Designing a minibinder against a bacterial FCP1 homology domain-containing protein

Target sequence: MSDARRPRVLALDLESTLISNAVSQFARPGLASFLTWALAAFERVVLFTSVPEERATAILQLLISEGEAPPEAARIAYVQWSGRQKDLGFVRAAEVDEILLVDDQERYIVPEQRSQWVAIAEWDVPYAATDRELDRVRAVLEERLSGT

Starting minibinder sequence: MTQEELEEEFERARAEFEAAEREYDETGEPADVEERLQILERLAAAMRALKRPDDTELVRRINRFYARL

Folding the sequences together gives this model.
Amino acid sequence: MSDARRPRVLALDLESTLISNAVSQFARPGLASFLTWALAAFERVVLFTSVPEERATAILQLLISEGEAPPEAARIAYVQWSGRQKDLGFVRAAEVDEILLVDDQERYIVPEQRSQWVAIAEWDVPYAATDRELDRVRAVLEERLSGT
Amino acid sequence: MTQEELEEEFERARAEFEAAEREYDETGEPADVEERLQILERLAAAMRALKRPDDTELVRRINRFYARL
Repeated sequence: MSDARRPRVLALDLESTLISNAVSQFARPGLASFLTWALAAFERVVLFTSVPEERATAILQLLISEGEAPPEAARIAYVQWSGRQKDLGFVRAAEVDEILLVDDQERYIVPEQRSQWVAIAEWDVPYAATDRELDRVRAVLEERLSGT
Repeated sequence: MTQEELEEEFERARAEFEAAEREYDETGEPADVEERLQILERLAAAMRALKRPDDTELVRRINRFYARL
């Protein structure tokens, strides 16, 4: 019997979580290492962002071309969604309790799905190179993967 | 590109941005959205190539100008 409630899908916000914003596109410290790990650890990694799909896809390709994301990041799919909150029901082929969402904004979290939210501090100006939030979040995700 | 070429591109991109920033500050009616995005993206790319994400003042000006789109 497979481990019940083991997360299968990691959903990631883009702006202020993985990168500075959609125009400057600075990679958060540790981004490449985090994505390399996440793509091996989860069955599927997806982008759940308010950045439009074409632009989000171009940003991922840019990160790969600049060495800030591993080549495997090309597999990260975009979540089609609408409305004011990031309802995990928009993630196809998975149940809500199989999905973890990393996002810096509490306002996007559907209250009934809060247990699936892994909070990350907003990466904001001065975009300090000493920021280690992706490392901290990885440790939290590792506990969720092993404890469930 | 050499370091000198990267720095020359950065200076050109910064000059273009500062001209657009000044025009907006003076008129309140910026260039069209696509042109403004191209100007910002050029400067950001030059900053990334020179590894200058910690130029805090310039990044704040970029973010402020972007927010006006």

Every structure and every verdict on binding below came from computation, not from experiment.

The first step, Pro53→Glu + Val59→Asn, was predicted to strengthen binding. Binder position 53, in the loop before helix 3, lay against target Phe26 with either side chain. On helix 3, Asn59 kept the valine's contacts with target Phe26 and Tyr127 and also reached target Val125, while binder Arg48 slipped off target Gln25. The extra reach may have helped, as may a more flexible loop, but the two effects could not be separated. This variant became the incumbent, the design that subsequent mutations built on and were compared with.

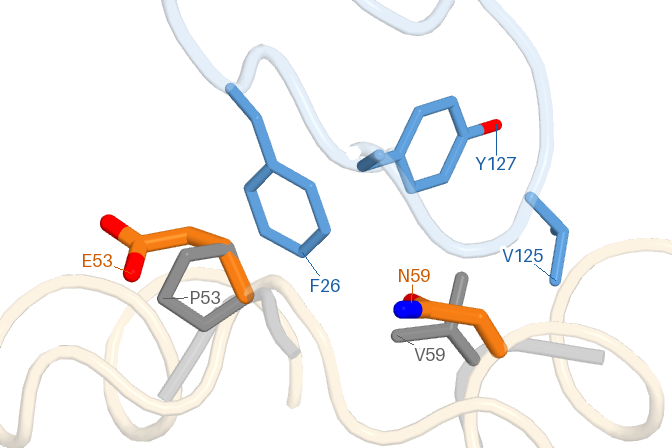
Pro53→Glu + Val59→Asn near target Phe26, Val125 and Tyr127, with old side chains in gray, new ones in orange and target residues in blue. Only one of the repeated predictions is pictured each time, with dashes for its possible hydrogen bonds; the description keeps to bonds found in a majority of the models.

Glu41→Gln + Ala44→Ile, both on helix 2, was predicted to be strongly deleterious, and no reliable complex could be modelled. Glu41 had formed a salt bridge with target Arg55, and Ala44 had rested against target Ser24. Glutamine lacks the charge for that bridge, and a branched isoleucine may not fit where a methyl group did. Either could explain the loss.

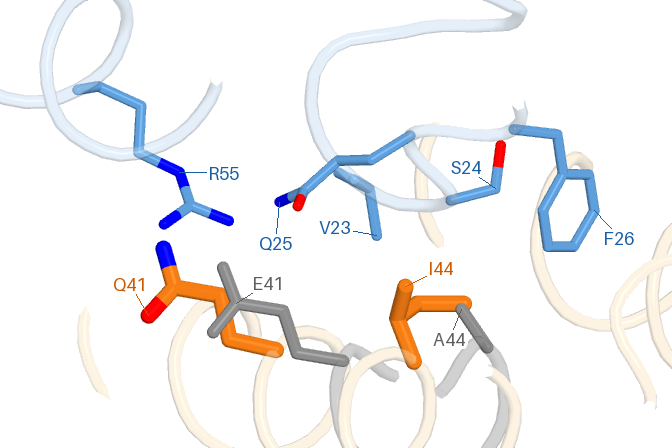
Glu41→Gln + Ala44→Ile beside target Val23, Ser24, Gln25, Phe26 and Arg55.

Leu37→Met + Glu53→Val was predicted to be neutral, so the incumbent stayed. On helix 2, Leu37 had only grazed target Val23 and Arg55, whereas methionine settled against Val23. Valine at binder position 53 still met target Phe26, suggesting that this contact did not require an acidic side chain.

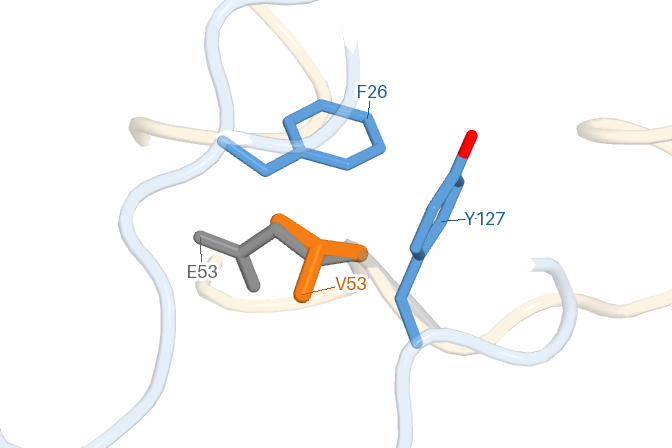
Glu53→Val with target Phe26 and Tyr127.

The next step made Leu37→Tyr alone, and its predicted effect was beneficial. Where leucine had scarcely reached, tyrosine lay against target Arg55. An aromatic ring suits arginine because it offers a broad face to both the aliphatic stem and the charged tip. Farther away, binder Tyr66 gained a hydrogen bond to target Glu15, which may also have contributed. Tyr37 joined the incumbent.

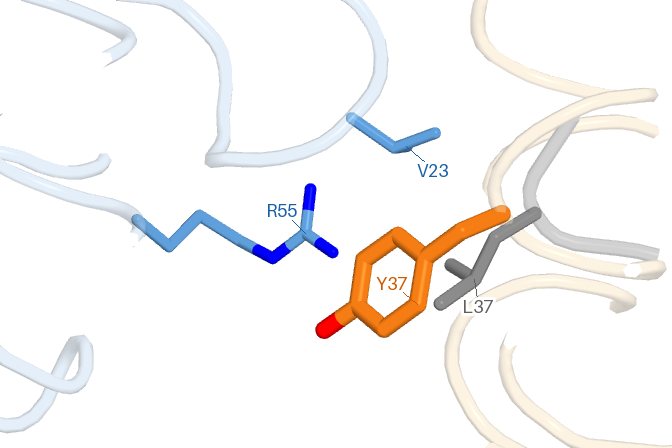
Leu37→Tyr beside target Val23 and Arg55.

With Arg48→Phe + Asn59→Phe, binding was predicted to weaken sharply, and the binder had no dependable placement. Arg48, on helix 2, had hydrogen-bonded to the backbone of target Ser24, leaned on Phe26 and formed a salt bridge with Glu66. Phenylalanine can supply neither polar interaction. A second ring at binder position 59 might also have crowded target Phe26 and Tyr127. The pair was discarded.

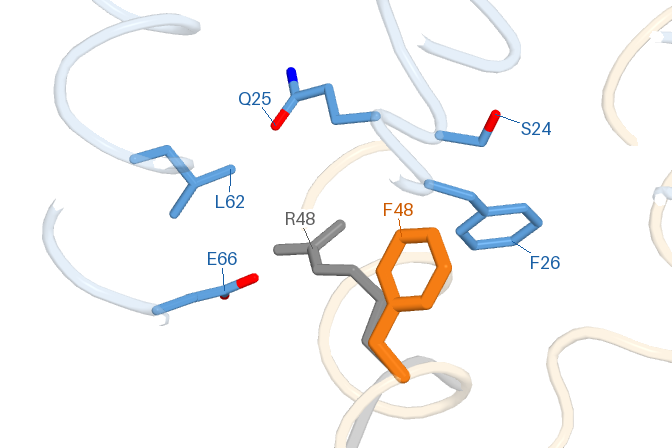
Arg48→Phe, overlaid on the earlier design's pose, with target Ser24, Gln25, Phe26, Leu62 and Glu66.

Glu53→Arg + Arg60→Ala was predicted to be deleterious and was not kept. Arg53 retained the contact with target Phe26, extended to Trp123 and Tyr127, and hydrogen-bonded to the backbone of Ala27. Binder Arg48 also regained target Gln25. On helix 3, alanine gave up the light touch of Arg60 on target Val125. The contacts did not readily explain the result, since a wider interface came with a poorer prediction.

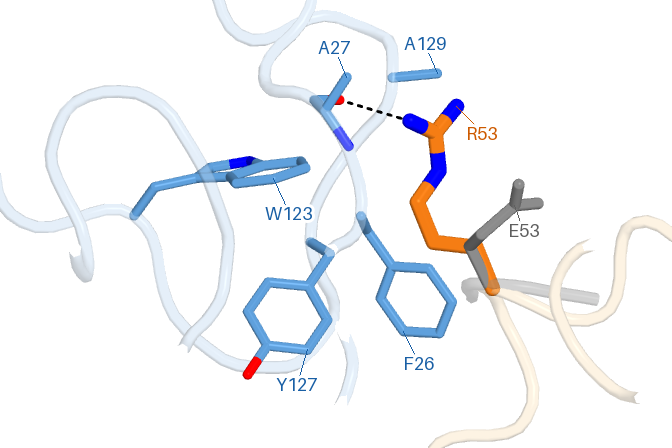
Glu53→Arg among target Phe26, Ala27, Trp123, Tyr127 and Ala129.

For Leu40→Glu + Glu53→Gly, the prediction was much weaker binding, with no credible bound arrangement. Leu40, on helix 2, had made a hydrophobic contact with target Val23, and burying a carboxylate there would probably be costly. Glycine at binder position 53 also removed the side chain that had met target Phe26. The incumbent stood.

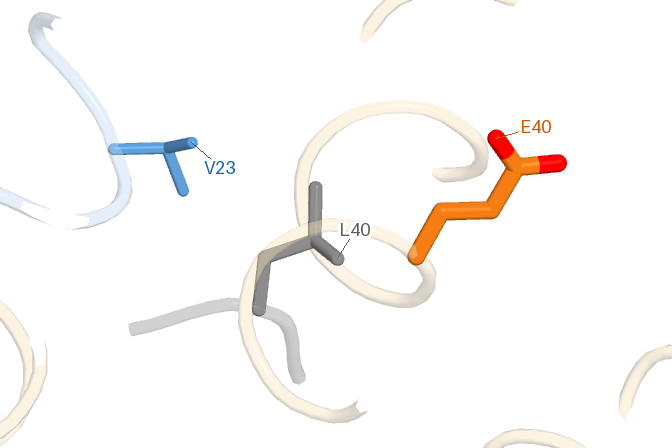
Leu40→Glu, overlaid on the earlier design's pose, next to target Val23.

Phe10→Leu was predicted to leave binding essentially unchanged. Neither side chain at this helix 1 position made lasting contact with the target. Elsewhere, binder Glu34 formed a salt bridge with target Arg55 and binder Tyr66 drew against target Glu15, but these shifts brought no clear advantage, and Phe10 was retained.

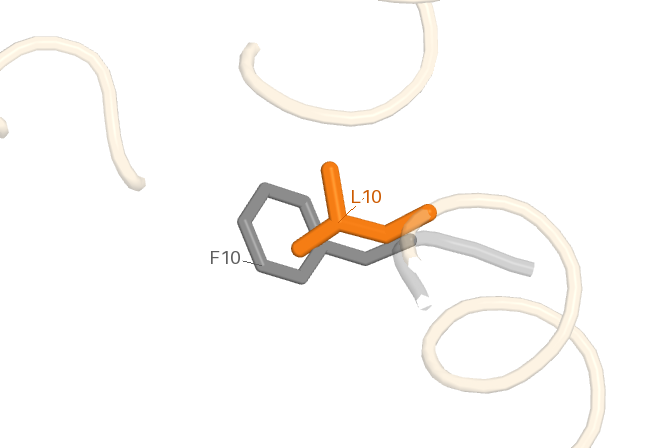
Phe10→Leu, with no target residue near enough to be drawn.

Arg48→Lys + Asn63→Val was predicted to be highly deleterious. Lysine preserved the contact with target Phe26 and the salt bridge to Glu66, but lost the hydrogen bond to the Ser24 backbone. On helix 3, Asn63 had hydrogen-bonded to target Asn21 and Tyr127, which valine merely brushed. Binder Thr56 also moved from target Val125 to Pro126, and binder Asn59 from target Phe26 to Val125. The lost hydrogen bonds were the likely cause, though their shares were unknown. Both mutations were rejected.

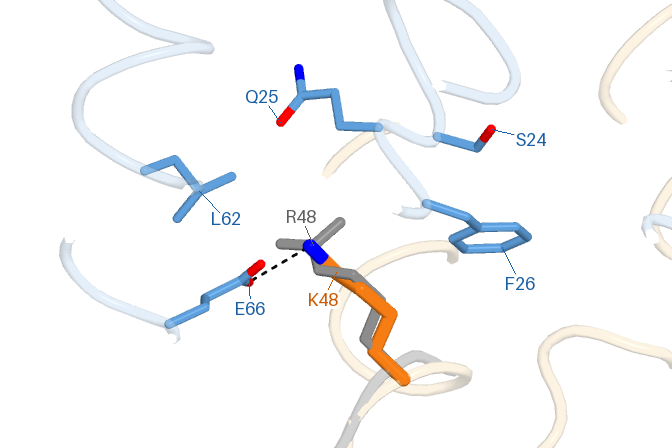
Arg48→Lys with target Ser24, Gln25, Phe26, Leu62 and Glu66.

Glu41→Ala + Ile62→Leu was predicted to weaken binding, leaving the incumbent in place. Alanine gave up the salt bridge with target Arg55 and only skimmed Val23. At binder position 62, on helix 3, isoleucine and leucine were equally marginal neighbors of target Val23. The missing charge pair therefore seemed the likelier explanation.

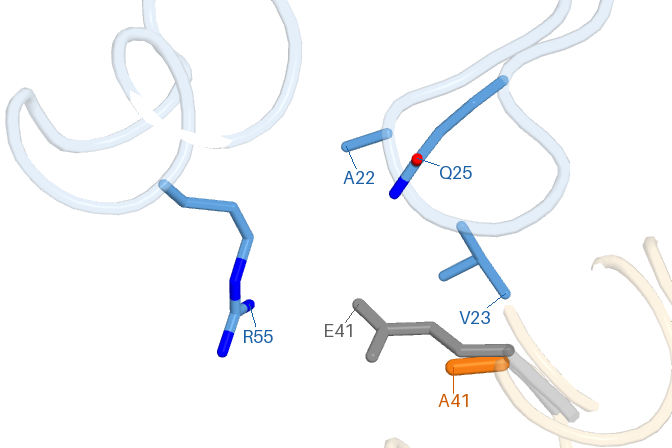
Glu41→Ala near target Ala22, Val23, Gln25 and Arg55.

Glu41→Asp + Tyr66→Arg brought a large predicted loss of binding and was set aside. The shorter aspartate still paired with target Arg55. Near the end of helix 3, Arg66 lay against target Asn21 and Val23 as tyrosine had, but lost the hydrogen bond to Glu15, despite carrying the opposite charge to that residue. Binder Asn59 also left target Phe26. The tyrosine's rigid ring and hydroxyl may have mattered, although a strained bridge from Asp41 could not be excluded.

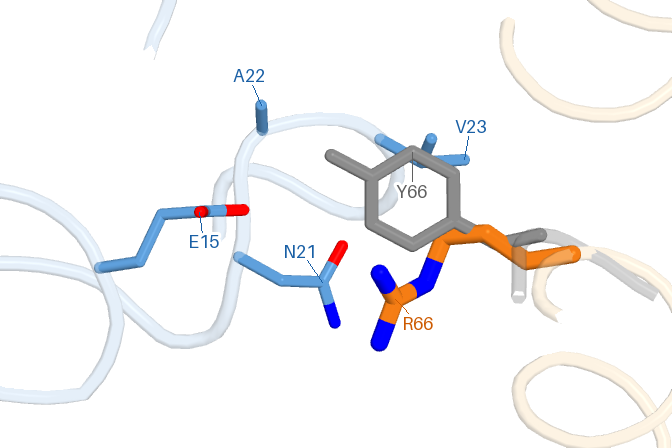
Tyr66→Arg with target Glu15, Asn21, Ala22 and Val23.

Asp54→Trp + Tyr66→Trp was predicted to be severely deleterious, and the modelled complex became unreliable. Asp54, in the binder's loop, had lain at the fringe of target Pro126, where a bulky indole might have been hard to accommodate. Tryptophan kept binder position 66 aromatic but was larger and lacked the hydroxyl suited to target Glu15. Neither mutation was adopted.

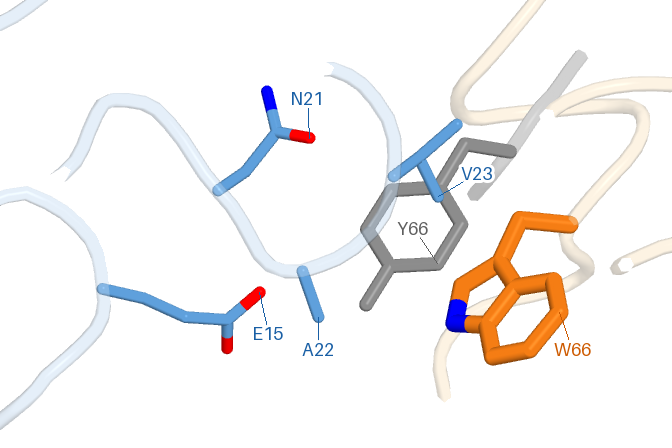
Tyr66→Trp beside target Glu15, Asn21, Ala22 and Val23.

The step Glu53→Ser + Asn59→Trp was predicted to weaken binding greatly. Ser53 still touched target Phe26, but Trp59 traded target Tyr127 for Ser24 while remaining on Phe26. On the binder's helix 2, Met47 lost target Phe26, Ala44 and the backbone hydrogen bond made by Arg48 shifted from target Ser24 to Val23, and the bridge from Arg48 to target Glu66 broke. Binder Arg60 pressed closer to target Val125. The large ring had plausibly pushed the binder out of register, and the incumbent was kept.

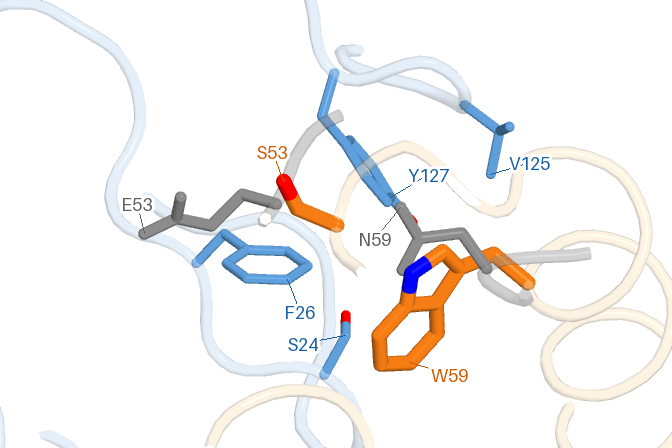
Glu53→Ser + Asn59→Trp with target Ser24, Phe26, Val125 and Tyr127.

Glu34→Phe + Thr56→Met was also predicted to be strongly deleterious, yielding no trustworthy complex. Glu34, on helix 2, had hovered near target Arg55, and Thr56, on helix 3, had sat against target Val125. Losing an acid near the arginine or lengthening a compact side chain could each have hurt, and the pair was dropped.

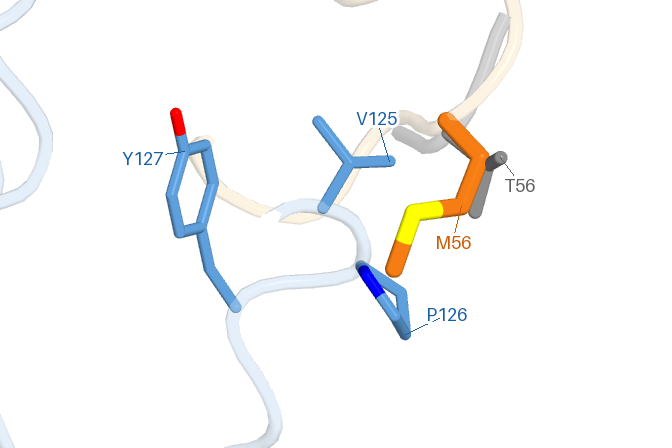
Thr56→Met, overlaid on the earlier design's pose, with target Val125, Pro126 and Tyr127.

Arg36→Asp + Asp54→Gly was predicted to be beneficial and gave a new incumbent. The contacts offered no explanation: binder position 36, on helix 2, stayed clear of the target, and Gly54 remained as peripheral to target Pro126 as aspartate had been. Glycine may have eased the loop's geometry, or the redistributed charge may have helped indirectly.

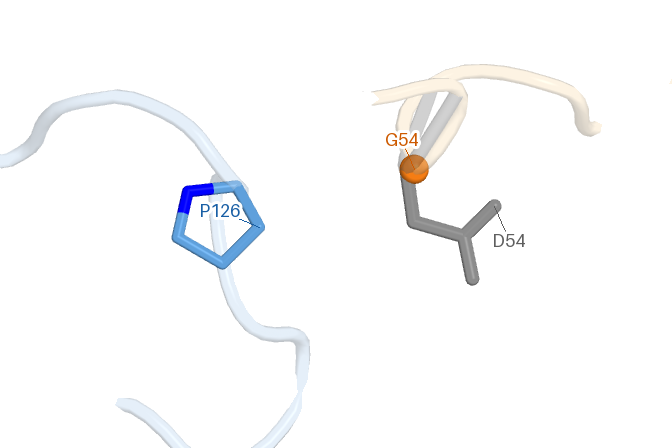
Asp54→Gly near target Pro126.

Arg48→Leu, made alone, was predicted to weaken binding drastically, with no convincing binding mode left. Leucine could in principle have covered target Phe26, but it could neither hydrogen-bond to the Ser24 backbone nor pair with Glu66. This step isolated what the phenylalanine and lysine variants had suggested, that the modelled interface depended on Arg48. The arginine stayed.

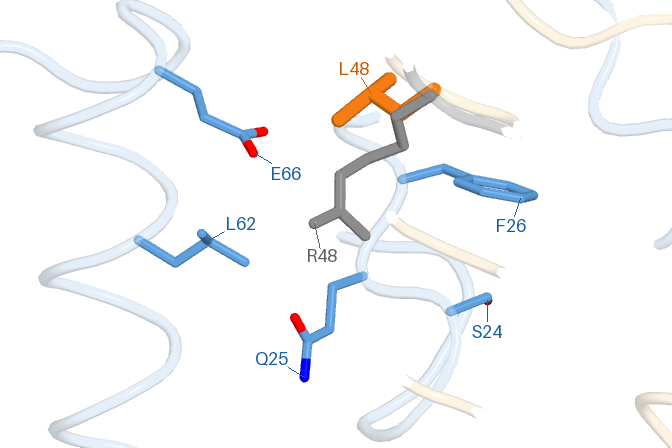
Arg48→Leu, overlaid on the earlier design's pose, with target Ser24, Gln25, Phe26, Leu62 and Glu66.

The predicted effect of Glu8→Ala + Asp25→Glu was neutral, and the pair was not carried forward. Both positions lay on the binder's helix 1 and made no persistent target contact before or after. As with Phe10→Leu, changing this helix seemed to matter little.

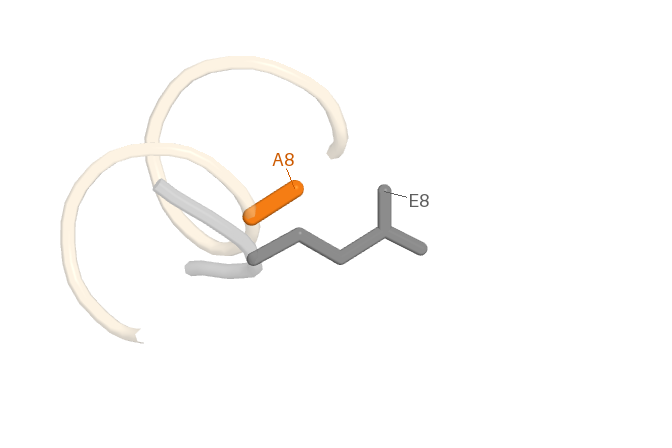
Glu8→Ala, with no target residue within drawing range.

Leu40→Phe + Glu53→Asp was predicted to be very deleterious, and the binder could not be placed with confidence. Phenylalanine is hydrophobic like leucine but may have been too bulky against target Val23, while aspartate shortened the side chain facing target Phe26. Both substitutions of Leu40 had come with a change at binder position 53, so its importance remained an inference. The incumbent was unchanged.

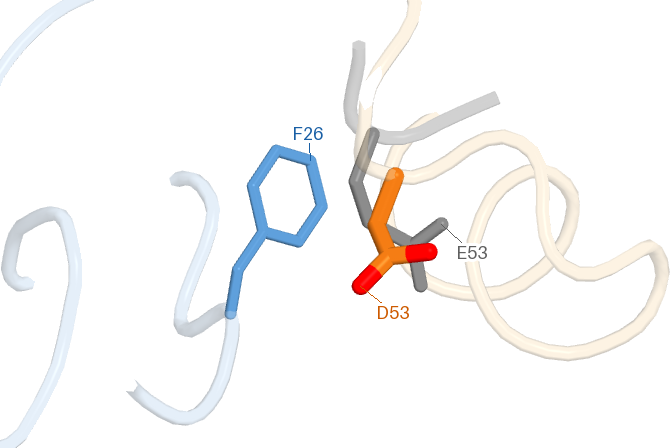
Glu53→Asp next to target Phe26.

Ala44→Gly + Lys51→Gly was predicted to strengthen binding, and both mutations were kept. Ala44 had pressed on target Ser24, whereas glycine lightly touched Val23, Ser24 and Phe26, and binder Arg48 recovered its contact with target Gln25. Removing the methyl group may have let helix 2 settle more comfortably against this target loop, consistent with the poor showing of the Ile44 variant. Binder position 51 made no stable target contact, but glycine there could have relaxed the binder's own loop, so the credit could not be assigned.

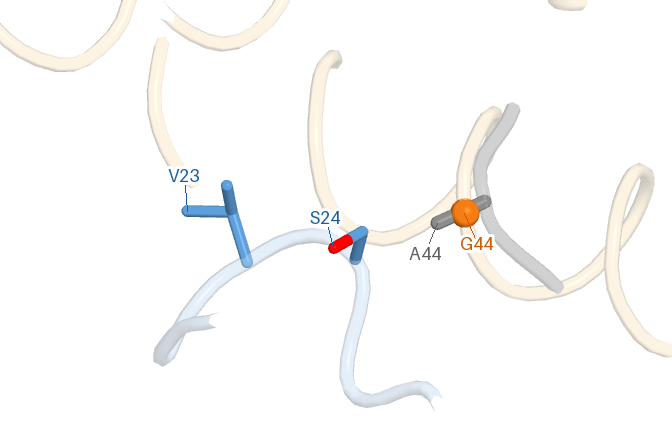
Ala44→Gly beside target Val23 and Ser24.

This last incumbent was the best design overall. It carried Arg36→Asp + Leu37→Tyr + Ala44→Gly + Lys51→Gly + Pro53→Glu + Asp54→Gly + Val59→Asn, had a confidently modelled interface, and was predicted to bind far better than the starting design.

Final sequence: MTQEELEEEFERARAEFEAAEREYDETGEPADVEEDYQILERLGAAMRALGREGDTELNRRINRFYARL

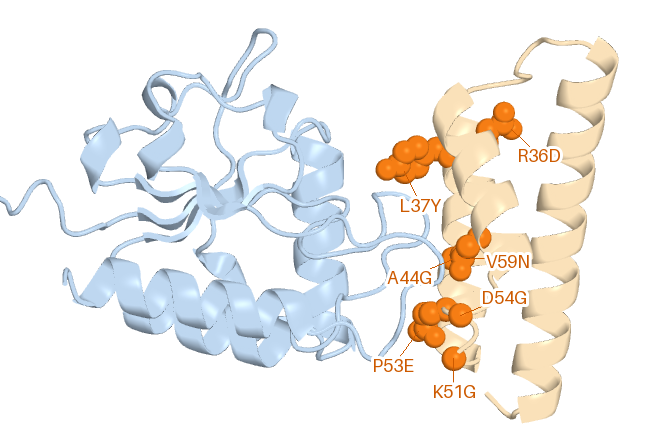
The whole final complex, with the target in pale blue, the binder in pale orange and side chains that differ from the start as orange spheres.

The predictions favored a binder whose helices 2 and 3 gripped the target loop from Asn21 to Phe26. The clearest requirement was arginine at binder position 48, linking the target's Ser24 backbone, Gln25, Phe26 and Glu66. Target Arg55 was best met by an aromatic Tyr37 with acidic side chains nearby. In the final model Glu34 supplied that salt bridge, while Glu41 lay against target Val23 together with Tyr37 and Leu40. Target Phe26 was covered by the binder's Met47, Glu53 and Asn59, the last also meeting target Tyr127, and binder Thr56 and Arg60 rested on target Val125. Hydrogen bonds from binder Asn63 to target Asn21 and Tyr127, and from binder Tyr66 to target Glu15, completed the interface.

The predictions also favored a minimal side chain at binder position 44 and accommodated glycines at loop positions 51 and 54. They disfavored replacing Arg48 and, on the less certain evidence of paired mutations, adding bulk at positions 44, 56 or 59, putting a charge or a ring at 40, removing the acid at 41, or giving up the hydrogen-bonding side chains of Asn63 and Tyr66.